# Editing a minibinder against a phage tail assembly protein

The binder covers a mostly helical surface of a phage tail assembly protein from Pseudomonadota, where nonpolar side chains lie among serines, a glutamine and a glutamate. The starting design, an 85-residue minibinder, lays its first helix along this surface, with some support from its second. All structures and binding effects described here are predictions, and none has been measured.

Target sequence: MAETATQKPGVLKEVKLPSGAQAIFYRRKGVALINAQRKAGGDSSRVAFALLSEIVEVDGKPCLMEDFDEMDLFDVMRLSEELGELGKSGQTPKP

Starting binder: SNARFESAVDTLVTIHVADSAMQIRAAKSQKQREKLLRKHLRNLSRMFRRFRRAAGADNPEALAFLSETQAEAEEMLRDVVAELN

The two are predicted to dock like this:
Amino acid sequence: MAETATQKPGVLKEVKLPSGAQAIFYRRKGVALINAQRKAGGDSSRVAFALLSEIVEVDGKPCLMEDFDEMDLFDVMRLSEELGELGKSGQTPKP
Amino acid sequence: SNARFESAVDTLVTIHVADSAMQIRAAKSQKQREKLLRKHLRNLSRMFRRFRRAAGADNPEALAFLSETQAEAEEMLRDVVAELN
């Protein structure tokens, strides 16, 4: 069986985190937000981490919402920034 | 500079406020809206305590940004409840 680098459709971007870990953001449908809200269980402060768990793999591994609690702080901040940039793709760019 | 920190904070707060507002608007009584408001303000306060710890006590520009952002987020949530009253 042949393996190709183009067999992973749906990658939006790859980001090298401050720790050196590699994050891959995948294209998801709107149900990812619904799933994230369900995972957060009514705790609005957890929704962002739940959403990251639906979208992002770190070093080729999927993340649980709880994994971000123990992740390097600057990696989490970079993931949060990049998540926000995805939400801005349809808006007027800032300078 | 604090630009990356501030961007990350804005993202996390925006998501919290948007989800909180959605829950408040979905509530079926004013009593429940006020209960949700208190819950979400308490959780927002916890978020900002963690942000302040991340910014560090010797970063006054970041601490000022956090105070302003928290006040704005709290006002937005209170306005959602007031508009439905």

Each candidate is made from, and compared with, the best design so far, called the parent. Edited residues always belong to the binder.

1. Met22Gln changes a first-helix methionine that rests against target Gln37. The candidate ranks better and becomes the parent. The glutamine hydrogen-bonds to Gln37, a polar pairing that may help in this setting.

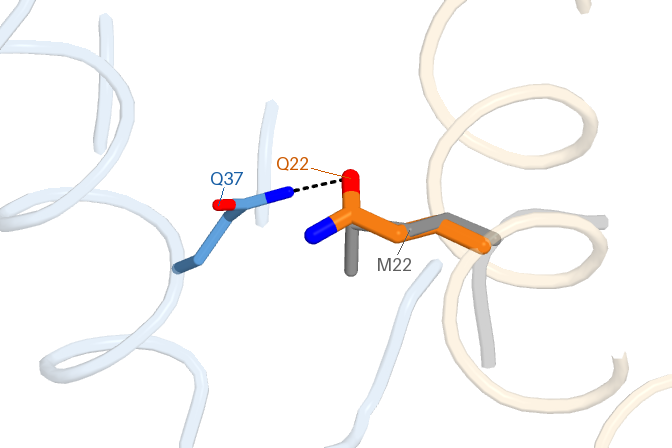
Met22Gln beside target Gln37, with the old side chain gray, the new one orange and the target's residues blue. Dashes in these pictures mark polar contacts in a single prediction; a bond that most other predictions lack is treated as absent in the text.

2. Ile15Tyr replaces a mid-helix isoleucine touching target Val47 and Ala48. Predicted affinity increases, and the edit is kept. Tyrosine retains those contacts, reaches target Leu33, Leu51, Leu83, Lys94 and Pro95, and hydrogen-bonds to the backbone of Pro93. Binder Ala18 also meets Pro95. The ring probably fills a nonpolar pocket while its hydroxyl secures the neighboring loop.

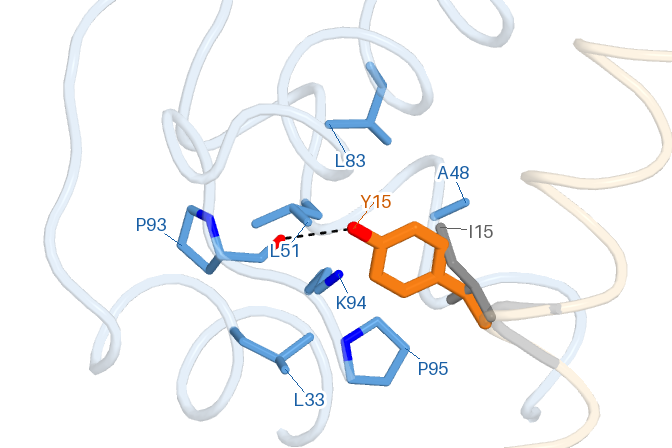
Ile15Tyr among target Leu33, Ala48, Leu51, Leu83 and Pro93 to Pro95.

3. Tyr15Asp exchanges that pocket-lining ring for a short acid. The candidate ranks far lower and is discarded. No reliable binding arrangement emerges, plausibly because aspartate gives up the ring's packing and brings charge into nonpolar surroundings.

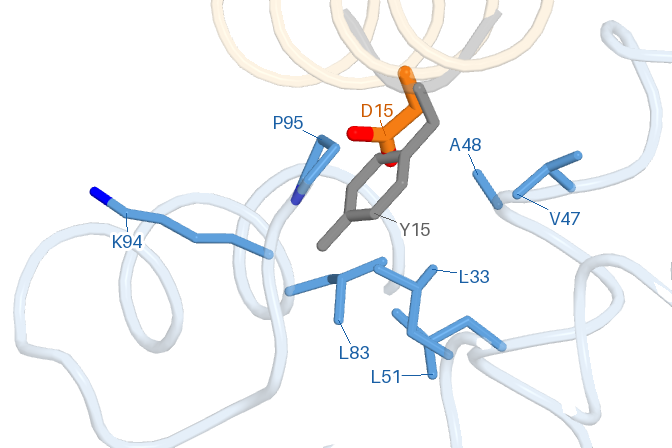
Tyr15Asp overlaid on the parent's pose, near target Leu33, Val47, Ala48, Leu51 and Leu83.

4. Thr11Tyr enlarges a first-helix residue lying against target Ser80, Leu83 and Gly84. Predicted affinity decreases sharply, so threonine stays. The binder's placement becomes uncertain; the helices may approach too closely here to admit a ring.

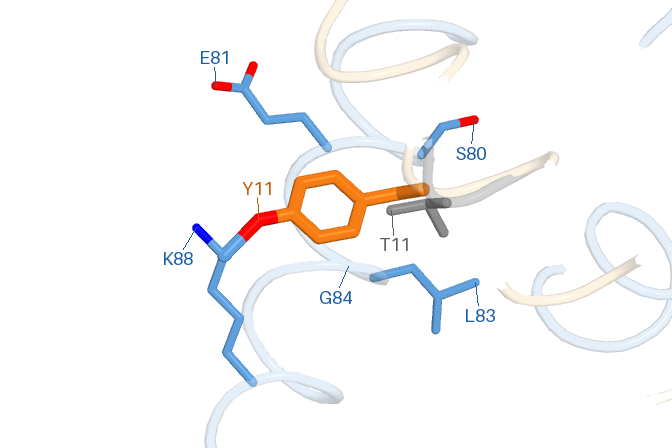
Thr11Tyr with target Ser80, Glu81, Leu83, Gly84 and Lys88.

5. Ala8Thr and Asp19Leu come together on the first helix. Ala8 touches target Met77, Ser80 and Glu81, while Asp19 hydrogen-bonds to target Gln37 and Ser44 and touches Val47. The pair ranks far worse and is dropped. There is no dependable model of the complex. Leucine cannot make aspartate's hydrogen bonds and threonine may crowd its neighbors, but the effects cannot be separated.

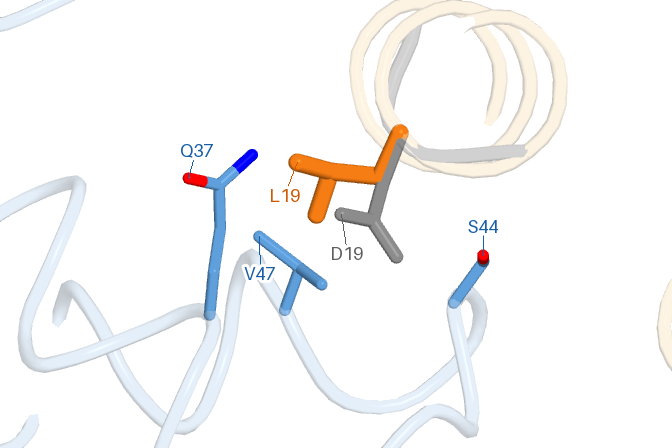
Asp19Leu overlaid on the parent's pose, with target Gln37, Ser44 and Val47.

6. Thr11Gln puts a longer polar side chain where threonine meets target Ser80, Leu83 and Gly84. The edit is predicted to be strongly deleterious and is not kept. The binder again lacks a clear placement. Since a flexible amide fares like a rigid ring, this site probably needs a compact residue.

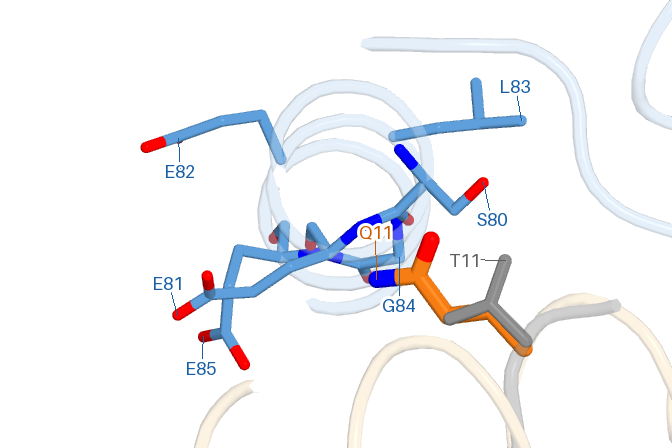
Thr11Gln overlaid on the parent's pose, along target Ser80 to Glu85.

7. Asp19Asn neutralizes the acid bonded to target Gln37 and Ser44, and Lys39His replaces a second-helix lysine bonded to the backbone of target Gly42. This candidate ranks far lower, and the parent stands. His39 keeps its bond, while Asn19 holds Ser44 but loses Gln37. Binder Gln23 also loses its bonds to Gly42 and Ser44, and binder Tyr15 leaves target Lys94. A disrupted polar network is a likely cause, though neither edit is isolated.

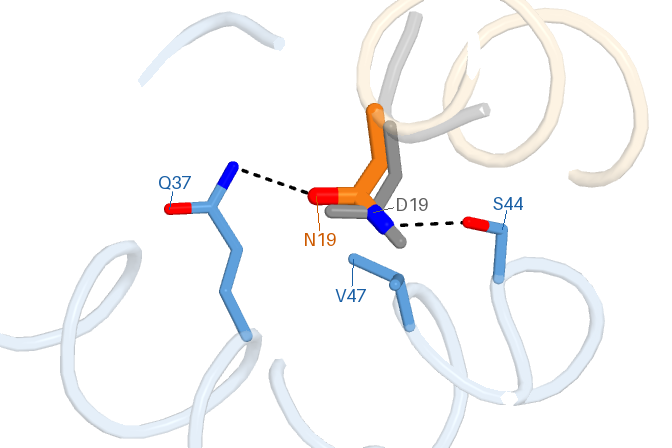
Asp19Asn with target Gln37, Ser44 and Val47.

8. His16Phe alters a first-helix ring that lies on target Ser44 and Ser45 and hydrogen-bonds to the latter's backbone. The candidate is predicted to bind more tightly and becomes the parent. Phenylalanine covers the same serines without the bond, while binder Lys39 and Tyr15 lose target Gly42 and Lys94, respectively. The contacts do not explain the gain; perhaps a nonpolar ring is easier to bury.

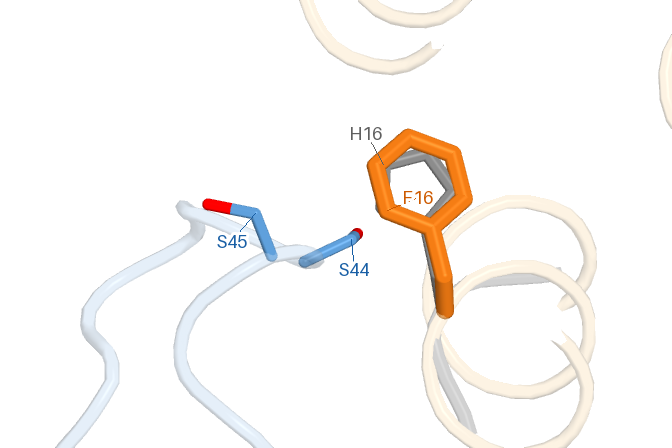
His16Phe against target Ser44 and Ser45.

9. Arg4Gln and Leu12Met both fall on the first helix. Arg4 forms a salt bridge with target Glu81 but sits near the like charge of target Arg78, and Leu12 touches target Ser80. The ranking hardly moves, so neither edit is adopted. Gln4 rests on Glu81, Met12 shifts to target Ala48, and binder Ser20 loses a hydrogen bond to target Ser44. Relieved repulsion may offset lost attraction.

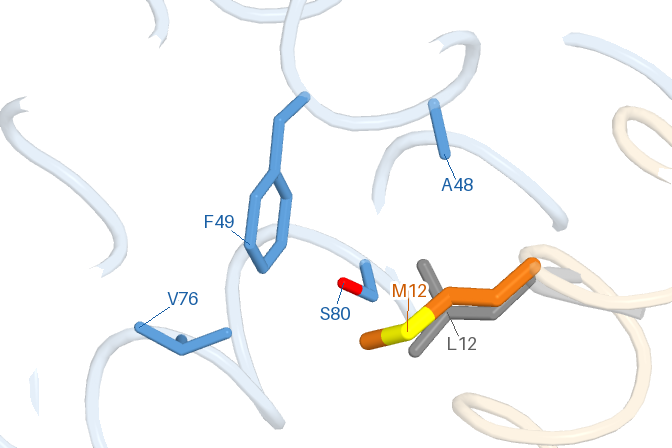
Leu12Met among target Ala48, Phe49, Val76 and Ser80.

10. Arg50Lys changes a second-helix residue with no persistent target contact. It is predicted to be neutral, and the parent remains. Lysine makes no lasting contact either and preserves the charge, which probably explains the result.

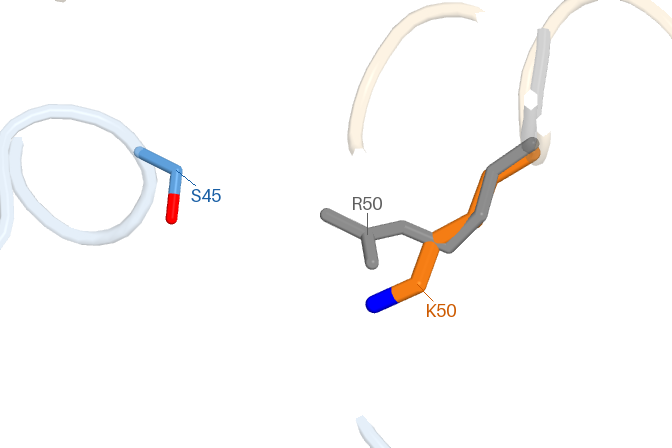
Arg50Lys with target Ser45.

11. Ala18Met lengthens the first-helix residue touching target Pro95, while Asp19Leu replaces the hydrogen-bond partner of target Gln37 and Ser44. Predicted binding is much weaker, and the pair is set aside. The complex cannot be modelled with confidence. Asp19Leu is shared with candidate 5, which makes it a suspect, although it is not tested alone.

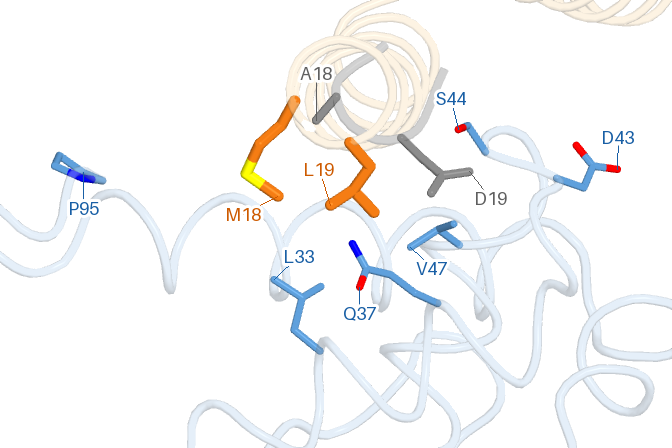
Ala18Met and Asp19Leu near target Leu33, Gln37, Ser44, Val47 and Pro95.

12. Tyr15Val substitutes a small branched side chain for the ring that spans the target's leucine-lined pocket and bonds to Pro93. It ranks worse, so tyrosine stays. Valine reaches only target Val47 and Ala48, and binder Ala18 loses target Pro95. Being nonpolar is apparently not enough here without length.

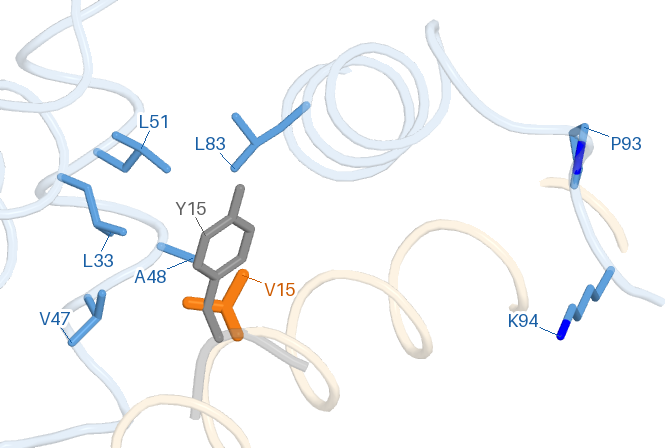
Tyr15Val among target Leu33, Val47, Ala48, Leu51, Leu83 and Pro93.

13. Leu12Lys places a positive charge where leucine leans on target Ser80. The candidate ranks far below the parent and is discarded. No convincing bound arrangement is found. Methionine is tolerated here in candidate 9, so the cost probably comes from burying a charge.

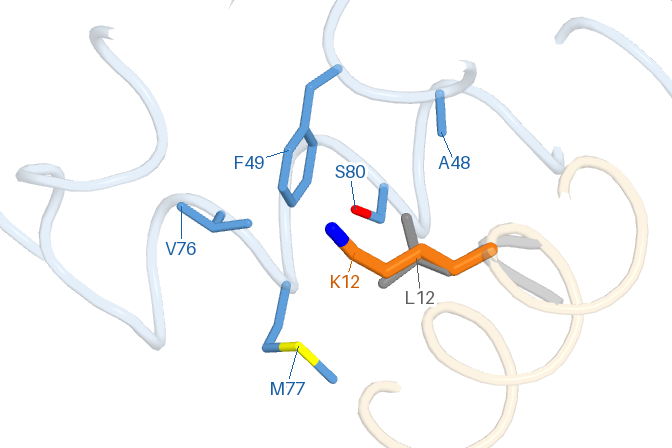
Leu12Lys overlaid on the parent's pose, near target Ala48, Phe49, Val76, Met77 and Ser80.

14. Gln22Met restores the starting residue in place of the glutamine bonded to target Gln37. Predicted affinity is about unchanged, and glutamine is retained. Methionine rests against Gln37, and binder Asp19 loses its bond to that residue. The contacts do not explain the difference from candidate 1; glutamine's advantage may depend on the rest of the binder.

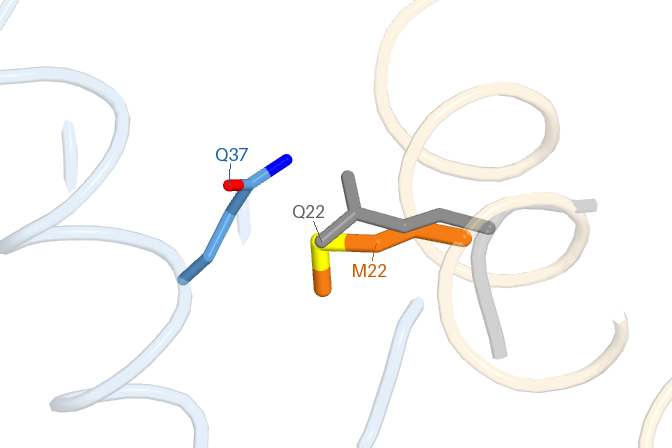
Gln22Met beside target Gln37.

15. Arg4His replaces the arginine touching target Arg78 and Glu81, and Ala18Met extends the alanine on target Pro95. Together they rank higher, and both are carried forward. His4 hydrogen-bonds to Glu81, and Met18 spans target Leu33, Gln37 and Pro95, though binder Ser20 loses a bond to target Ser44. Reduced repulsion, broader packing or both could be responsible.

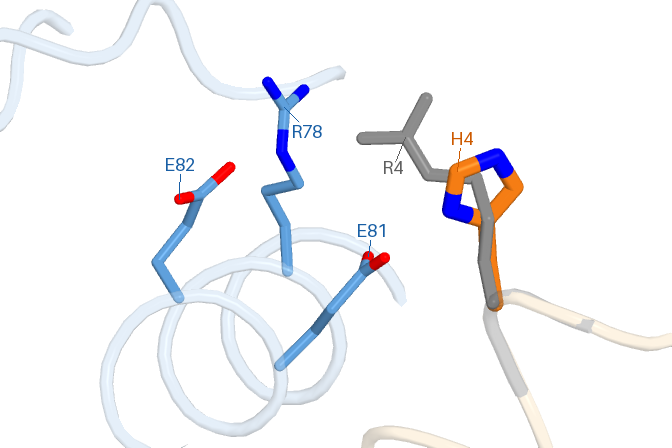
Arg4His with target Arg78, Glu81 and Glu82.

16. Tyr15Glu puts an acid in place of the ring contacting the target's nonpolar pocket and adjoining loop. Predicted affinity falls steeply, and the parent is unchanged. Glutamate touches only target Val47 and Ala48. Binder Thr14 and Met18 lose target Pro95, and Met18 also leaves target Gln37, although binder Ser20 regains its bond. As with aspartate, charge seems a poor substitute for aromatic bulk.

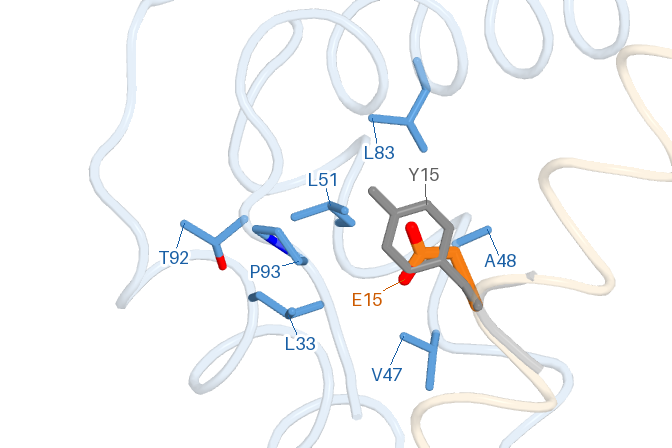
Tyr15Glu among target Leu33, Val47, Ala48, Leu51, Leu83 and Pro93.

17. Met18Leu introduces a branched side chain where methionine spans target Leu33, Gln37 and Pro95. The two designs rank about equally, and methionine stays. Leucine touches only Pro95, suggesting that methionine's extra reach is not essential.

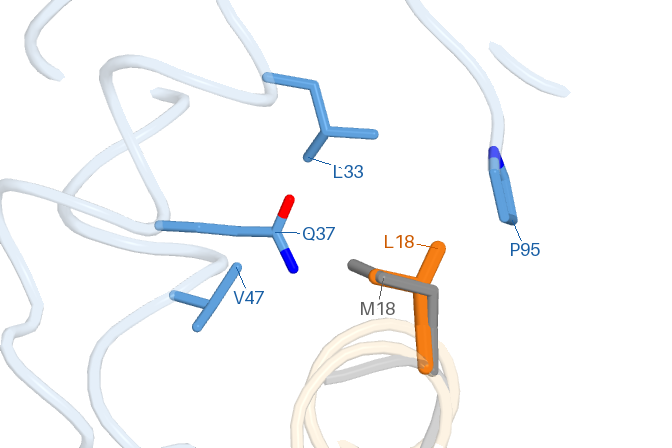
Met18Leu with target Leu33, Gln37, Val47 and Pro95.

18. Leu12Lys and Met47Glu add charges where Leu12 meets target Ser80 and second-helix Met47 meets target Ser45. The candidate is predicted to bind far more weakly and is dropped. Its position on the target is unresolved. Leu12Lys alone suffices for such a loss in candidate 13, so the effect of Met47Glu remains unknown.

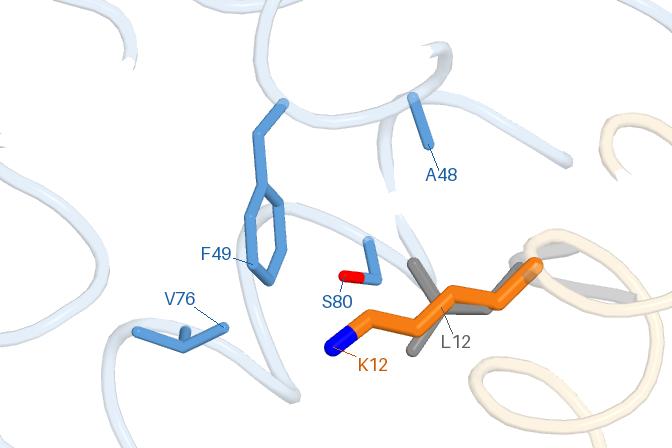
Leu12Lys overlaid on the parent's pose, near target Ala48, Phe49, Val76 and Ser80.

The best design overall is candidate 15, carrying Arg4His, Ile15Tyr, His16Phe, Ala18Met and Met22Gln. It ranks far better than the start, and its interface is predicted with confidence.

Final binder: SNAHFESAVDTLVTYFVMDSAQQIRAAKSQKQREKLLRKHLRNLSRMFRRFRRAAGADNPEALAFLSETQAEAEEMLRDVVAELN

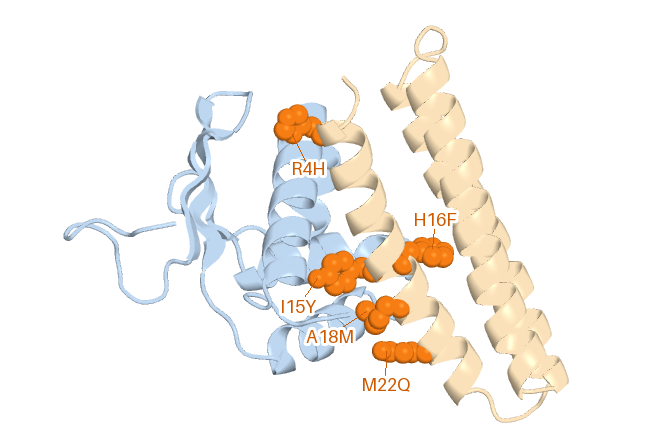
The final complex, with the target pale blue, the binder pale orange and side chains that differ from the start as orange spheres.

The predictions favor an interface carried by the binder's first helix. At its center, Tyr15 fills the pocket formed by target Leu33, Val47, Ala48, Leu51 and Leu83 and bonds to the Pro93 backbone. Around it, they favor compact threonine at binder position 11, an uncharged, nonpolar residue at 12, and phenylalanine at 16. Aspartate at 19, bonded to target Gln37 and Ser44, also appears important, though that evidence comes from paired edits.

The edges are more permissive. Histidine at 4 with methionine or leucine at 18 ranks well, and glutamine's benefit at 22 depends on context. The changes to avoid, according to these predictions, are shortening the side chain at 15, placing an acid there, enlarging 11, putting lysine at 12 and disturbing the polar network around 19.